Mutating a minibinder against RuvC

The target is the bacterial crossover junction endodeoxyribonuclease RuvC: MRILGVDPGTLITGFGFIEAQGSRLVHIDHGTVHTSSRTCLAERLAAIYEELCRVVRESSPDALAVEKVFVAANVASAMKLCHARGIVLLAGARHQIPVFEYSALQVKSSVVGYGKASKNQVQQMTRMILKLPATAPADAADALAVAICHAHSHSLQDKLSRIAASSAKGLPPP

The starting design is a 65-residue minibinder: SRERMVTEAVESAGYVRSAEVVRDENGERYVRYLLRDGTVVEHSYPYMERDYEEWVRVRRALGLN

The predicted pose of the binder on its target:
């Protein structure tokens, strides 16, 4: 299963591309999209959308994974993140690829095993899990982390579905 | 060089103004390309190098140049 993680932002958007091979996670790619600060918000969103669509067509992922936006003290910043996140949802819908959303707590718990983990701890563990020679740039590392979170969540969901199906039919799991 | 072949393949896309290989503070290589609209994109170098010829063919087939 191939997973494209996205860390949306109106100025910098990170992406991370991995493959789940059973319990093994394989790094494929990661990177960033930097929009020009001299363009308006609408033009920046259009640029991110165009590039995200190119990445999606080129990589042909089975799923997109994105972190949920949490509204905190800085509502203006949260609104910009919501705009960028909306572009990810649109790109998924446009290419008929399911988009899965995860809270920061889910990502941290899945990657580090501790919901109050720091961003640095998540980034370091992401490197270790994917066997990268160095930590990826922050936005790309965060995108890889949400992709890992989806891989772990999908594996668990598959296992639970097999158990439930076997219990309903009275057969052992496959 | 192999790096030049990869950057030339990226530059063949019509929306790309220029491409170069850059190294971050850890010495890791990325392909950085400047789009004609001023957007800057970076991809990991091993990804861009792995099958750059197939990558270029897929993009052309999709109308991405």
């Amino acid at each position: 299963m191939r997973i494209l993680g996205v860390d949306p932002g109106t100025l910098i958007t990170g992406f991370g591309f991995i493959e789940a091979q059973g319990s093994r996670l394989v790094h494929i790619d990661h990177g960033t999209v930097h929009t020009s600060s001299r363009t308006c918000l609408a033009e920046r969103l259009a640029a991110i959308y165009e590039e995200l669509c190119r990445v999606v067509r080129e990589s042909s992922p089975d799923a997109l994974a994105v972190e949920k936006v949490f509204v905190a003290a800085n509502v203006a910043s949260a609104m910009k993140l919501c705009h960028a996140r909306g572009i990810v949802l649109l790109a998924g819908a446009r290419h008929q690829i399911p988009v899965f959303e995860y809270s920061a707590l889910q990502v941290k718990s899945s990657v580090v095993g501790y919901g109050k983990a720091s961003k640095n701890q998540v980034q370091q563990m992401t490197r270790m899990i994917l066997k990268l020679p160095a930590t990826a740039p922050a936005d790309a590392a965060d995108a890889l982390a949400v992709a890992i979170c989806h891989a772990h969540s999908h594996s668990l969901q598959d296992k639970l579905s097999r158990i439930a199906a076997s219990s309903a039919k009275g057969l052992p799991p496959p | 060089s192999r790096e030049r072949m990869v950057t030339e393949a990226v530059e063949s896309a019509g929306y790309v103004r220029s491409a170069e290989v850059v190294r971050d503070e850890n010495g890791e290589r990325y392909v950085r390309y400047l789009l004609r609209d001023g957007t800057v994109v970076e991809h990991s170098y091993p990804y861009m190098e792995r099958d750059y010829e197939e990558w270029v063919r897929v993009r052309r087939a999709l109308g991405l140049n």

The site on the target includes strand residues F15 and H27 through H34, a helix face bearing E51, R54, V55 and E58, and a loop from P133 to P137. All structures and binding effects here are computed estimates, and none has been tested by experiment. Each candidate is made from and compared with the parent, the best design so far.

Applied to the starting design, E42R and H43W are predicted to strongly disfavor binding. In the parent, the backbone of binder E42 pairs with target T32, while H43 rests against target F15 and hydrogen-bonds to D29. The candidate has no reliable placement on the target. Tryptophan may crowd this strand pairing, but the two mutations cannot be judged separately.

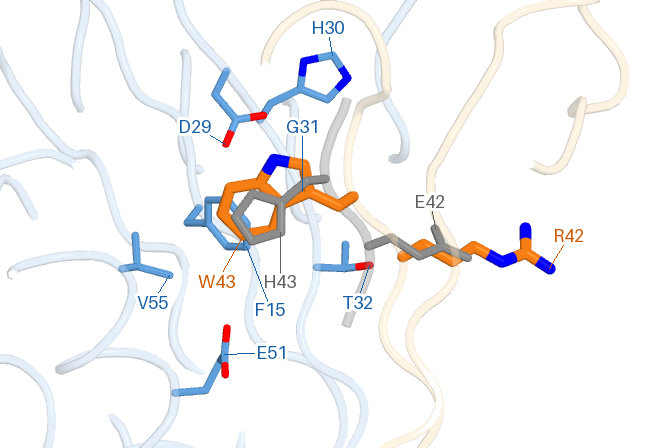
E42R and H43W overlaid on the parent's pose near target F15, D29 and T32, with old side chains gray, new ones orange and target residues blue. Each close-up shows one of several predicted models, with close polar atoms joined by dashes; the description keeps to bonds found in a majority of the models.

With H43F and W55H in place, the binder is predicted to fall far short of the parent, and its docking becomes uncertain. Phenylalanine cannot make histidine's hydrogen bond to target D29. Binder W55 has no lasting target contact but may support the fold, so either mutation could be responsible.

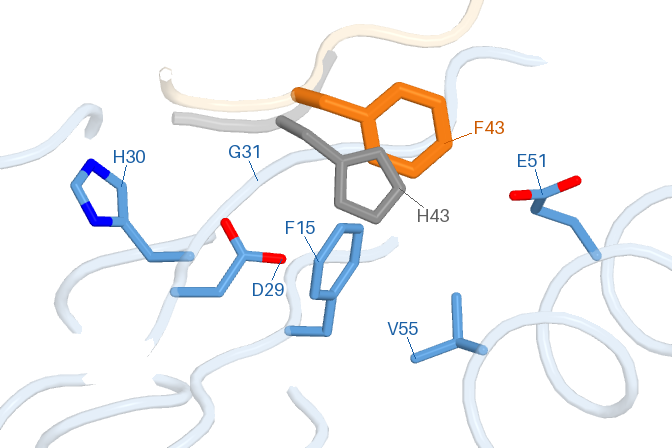
H43F overlaid on the parent's pose near target F15 and D29.

When E28P and L35E are introduced, the modeled complex is much weaker, with no dependable binding mode. Binder E28 lies against target P133 and A134, and L35 grazes target E51 and R54. Proline could distort the binder's second strand, and a glutamate at 35 could repel target E51.

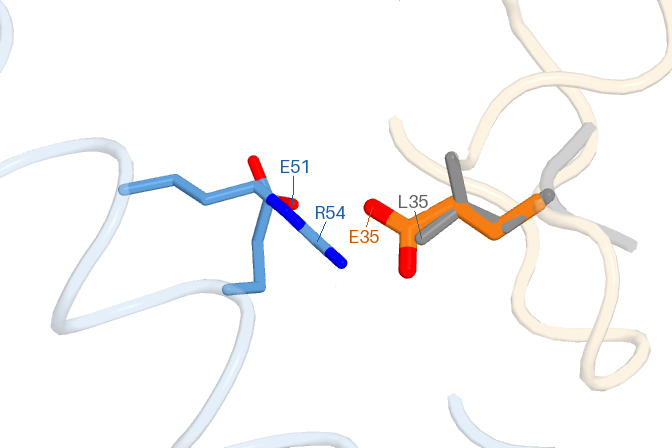
L35E overlaid on the parent's pose near target E51 and R54.

Applied to the parent, Y15V and L62M are predicted to disfavor binding. The ring of binder Y15 leans on target R54, which valine hardly reaches, and position 62 makes no steady contact before or after. The binder repositions, bringing its L35 against target E51 and its Y47 against target L132. The lost ring is a plausible cause, though not an isolated one.

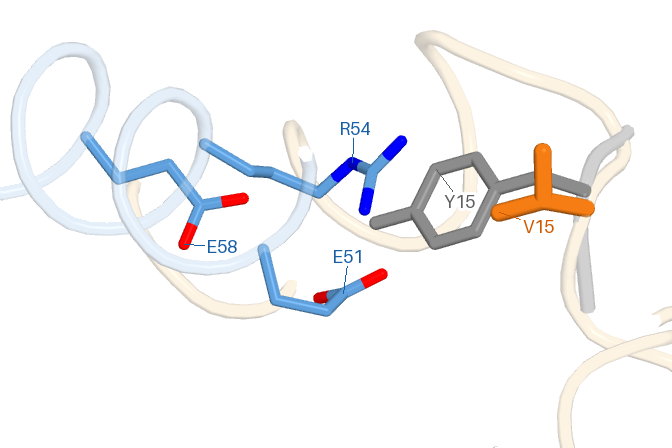
Y15V beside target E51, R54 and E58.

With R59N in place, the binder is expected to underperform the parent. R59, on the binder's second helix, lies against target E58 and forms a salt bridge with it. The shorter, neutral asparagine does neither, which suggests that positive charge within reach of E58 is useful.

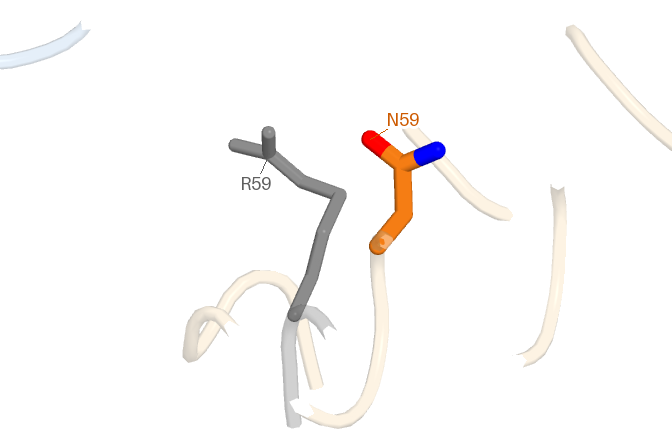
R59N with the parent laid onto the candidate's pose, where no target residue is close enough to be drawn.

When Y30I and E42D are introduced, the computed complex is far weaker and cannot be placed with confidence. In the parent, binder Y30 hydrogen-bonds to target H30 and lies against both H30 and P137, a broad contact that isoleucine may be unable to copy. Aspartate could also unsettle the pairing with target T32, since it favors strands less than glutamate does.

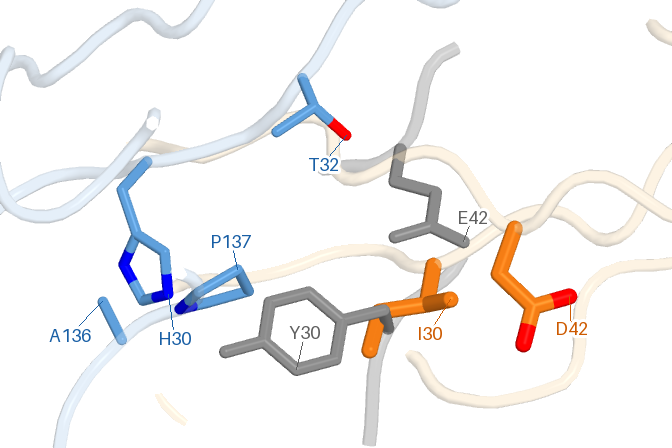
Y30I and E42D overlaid on the parent's pose near target H30, T32 and P137.

Applied to the parent, Y47H is predicted to be binding-neutral. Histidine keeps the tyrosine's contacts with target I28 and D29 and adds a hydrogen bond to the I28 backbone. Either ring seems adequate at this spot on the second helix, and the added bond brings no evident gain. Y47 stays.

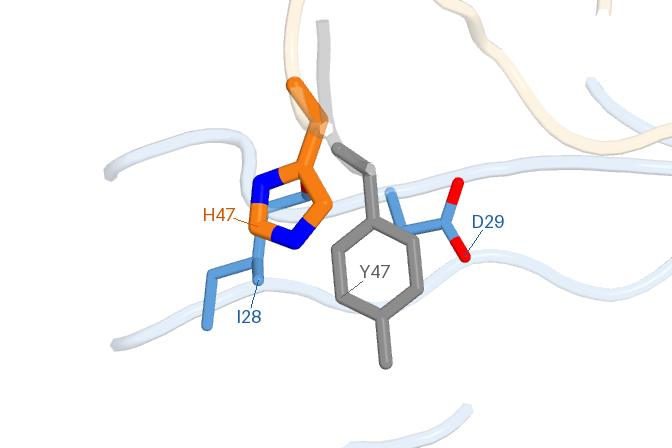
Y47H beside target I28 and D29.

With L64D in place, the binder appears in the model to match the parent. Neither side chain holds a contact with the target from this position near the binder's C terminus, which probably explains the tolerance. The mutation is not kept.

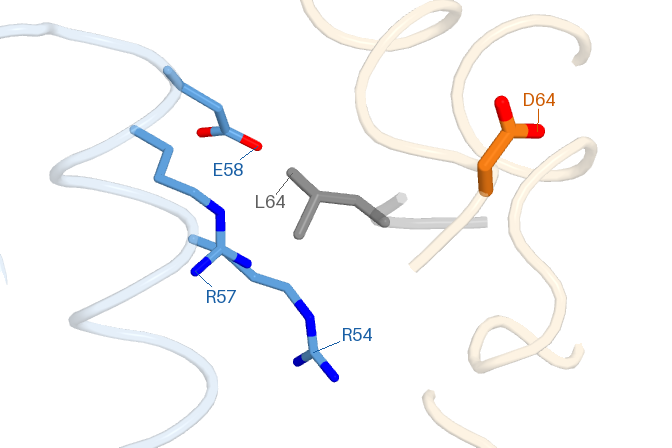
L64D with target R54, R57 and E58.

When R50V is introduced, the predicted complex is weaker. Binder R50 reaches from the second helix to hydrogen-bond with the backbone of target I28. Valine is short, has no side-chain donor and loses touch with the target. It also suits a helix less well, which may add to the cost.

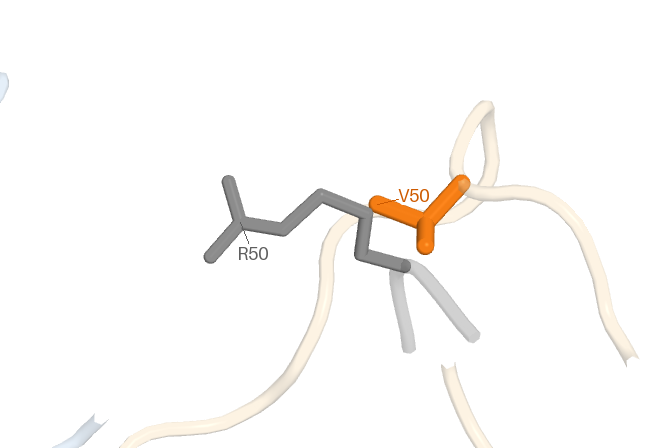
R50V with the parent laid onto the candidate's pose, with no target residue near enough to show.

Applied to the parent, V40P is predicted to disfavor binding severely. Binder V40 makes a backbone hydrogen bond with target H34, and the candidate no longer docks convincingly. Proline lacks an amide hydrogen and restricts the backbone, so it probably disrupts the pairing between the binder's third strand and the target's strand.

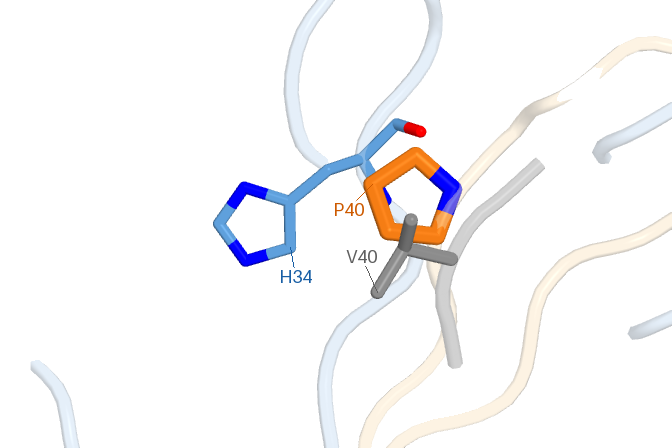
V40P beside target H34.

With H43R in place, the binder is predicted to outbind the parent. Arginine keeps the contact with target F15 and replaces the hydrogen bond to D29 with salt bridges to both D29 and E58. A backbone hydrogen bond from binder S44 to target D29 is lost, apparently at an acceptable cost. The earlier tryptophan and phenylalanine, though never tested alone, fit the view that this acidic spot prefers a flexible cation to a hydrophobic ring. This candidate becomes the parent.

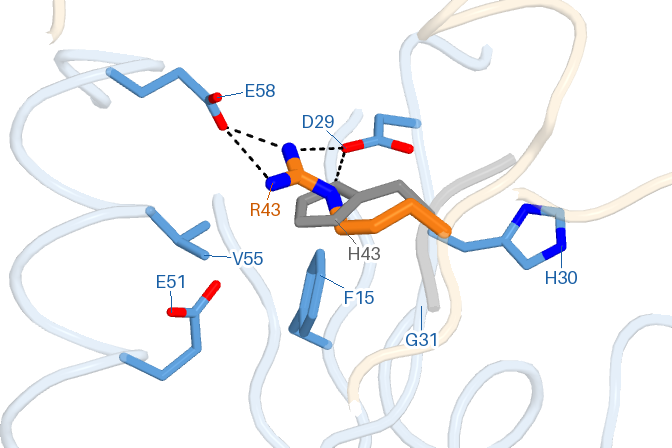
H43R among target F15, D29 and E58.

When P46R is introduced, the modeled complex is essentially no different. Binder P46 makes no regular contact, and arginine only brushes target H27, L132 and P133. Added positive charge seems to do little without an acidic partner, and P46 is retained.

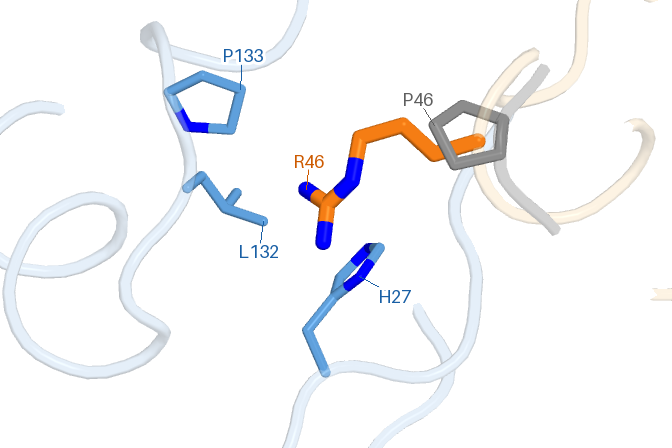
P46R near target H27, L132 and P133.

Applied to the parent, N26A is expected to disfavor binding. N26, in a binder loop, sits against target A134, and alanine gives up that contact. Binder Y47 also comes away from target I28 and D29, while L62 gains a contact with target E58. The loop may therefore help seat the rest of the binder.

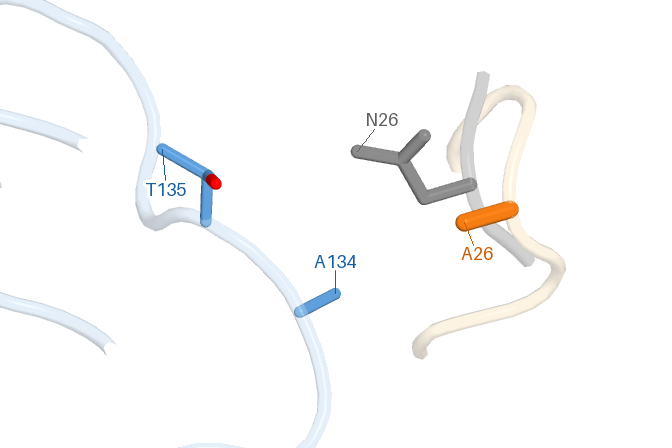
N26A near target A134 and T135.

With Y33F and R50M in place, the binder is predicted to underperform the parent by a wide margin. Removing the hydroxyl of binder Y33 removes its hydrogen bond to target E51. R50 only skims target I28 in this parent, and methionine makes no lasting contact. Binder Y47 also leaves target I28, although V41 regains a contact with target V33. The lost hydroxyl is a likely contributor, but the earlier R50V result leaves position 50 under suspicion too.

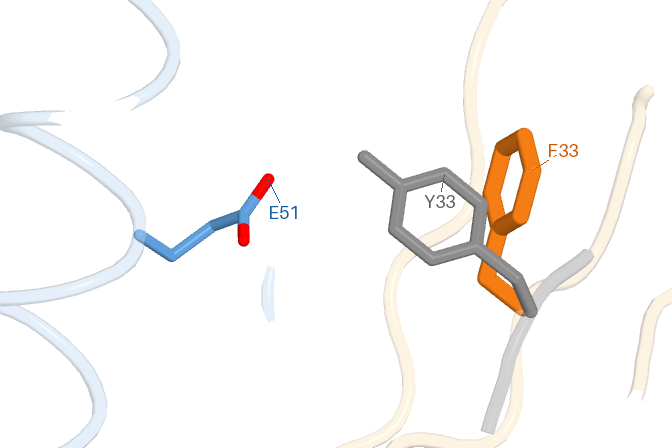
Y33F beside target E51.

When S44T and D51R are introduced, the predicted complex is tighter. Binder T44 keeps serine's hydrogen bond to target D29 and its backbone pairing and contact with H30, and it restores the backbone hydrogen bond to D29. Binder D51 had no steady partner, whereas R51 lies against target E58 and forms a salt bridge. Threonine's preference for strands and the charge reversal could both help, and their shares are unknown. Both mutations pass into the new parent.

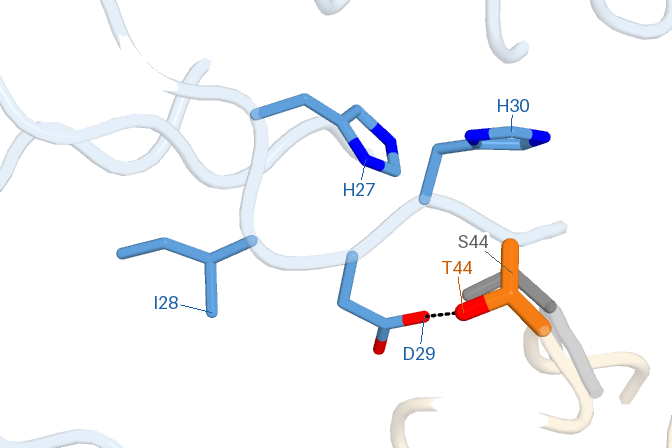
S44T beside target H27, I28, D29 and H30.

Applied to this parent, T44Q is predicted to disfavor binding. Glutamine preserves the pairing and contact with target H30, but trades the hydrogen bonds to D29 for one to target H27. A short hydroxyl side chain, whether serine or threonine, seems better placed to engage D29.

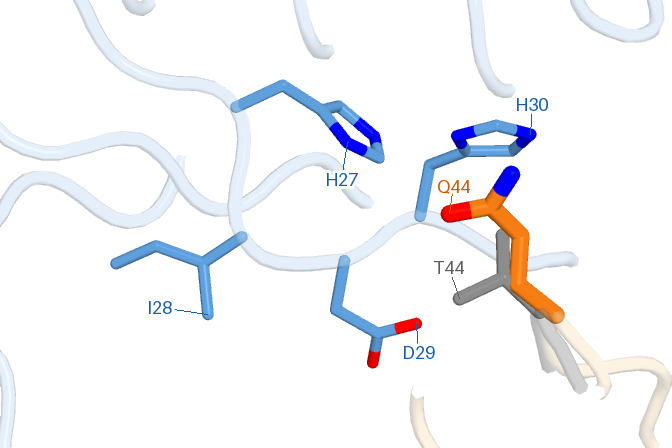
T44Q beside target H27, I28, D29 and H30.

With E28V and V41R in place, the binder is computed to fall short of the parent. Valine at binder position 28 keeps only a glancing contact with target P133 and A134. R41 still lies against target E51 and adds salt bridges to E51 and E58, but binder Y33 loses its hydrogen bond to E51, and Y47 loses the hydrogen bond and contact it has with E58 in this parent. The arginine may be displacing existing partners, though the loosened loop contact could also explain the result.

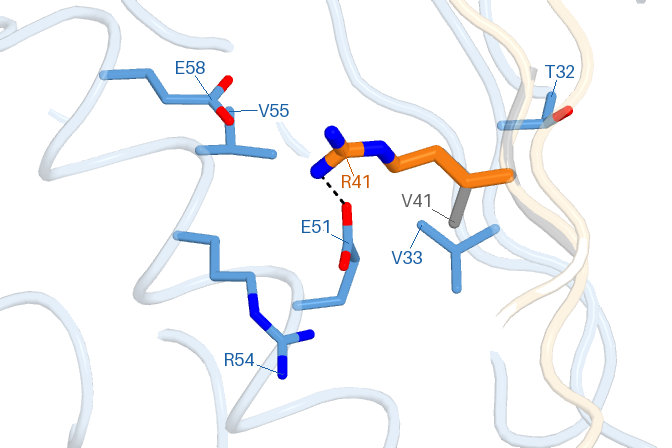
V41R among target V33, E51, R54 and E58.

When Y30F and E42D are introduced, the modeled complex is about as tight as before. Binder F30 stays against target P137 but lets go of H30, and D42 maintains the backbone pairing with target T32. The hydroxyl at 30 thus looks dispensable. Tolerance of E42D here points to the missing ring as the trouble in the Y30I candidate, although that one had a different parent. Neither mutation is kept.

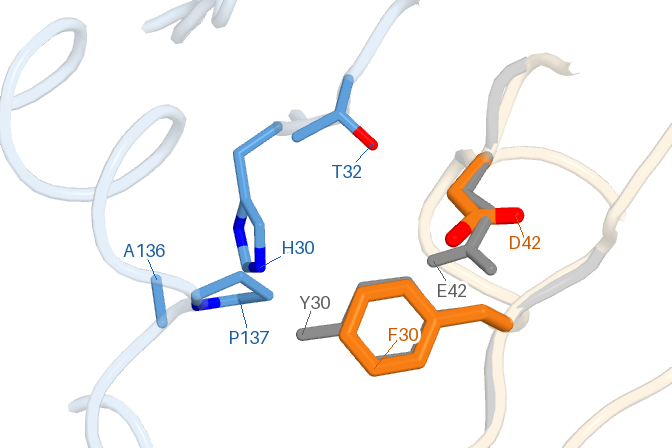
Y30F and E42D near target H30, T32 and P137.

The best design overall carries H43R, S44T and D51R. It has a confidently modeled interface and is predicted to bind far better than the starting design: SRERMVTEAVESAGYVRSAEVVRDENGERYVRYLLRDGTVVERTYPYMERRYEEWVRVRRALGLN

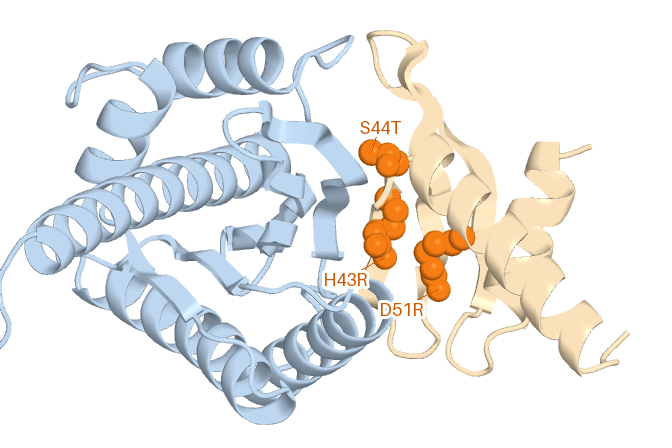
The whole final complex, with the target pale blue, the binder pale orange and the side chains that differ from the start as orange spheres.

The predictions favor a binder that pairs its third strand with the target's, through the backbone of binder positions 40, 42 and 44 against target H34, T32 and H30. Along that strand they favor arginine at 43, lying against target F15 and bridging D29 and E58, and a short hydroxyl side chain at 44 for D29. From the second helix they favor positive charge near target E58, supplied by R51 in the final design and R59 at the start, along with tyrosine or histidine at 47 and a long donor such as arginine at 50, both facing target I28.

Around this core, the models favor an aromatic ring at binder position 30 for target P137 and retention of N26 for target A134. Less certainly, they favor keeping binder E28 against the same loop, Y33 bonded to target E51 and Y15 against target R54. They argue against proline in the contacting strands, shortening side chains that reach the target and, tentatively, hydrophobic rings at 43. Extra arginines seem to offer little where they find no acid, and may do harm where they displace existing hydrogen bonds.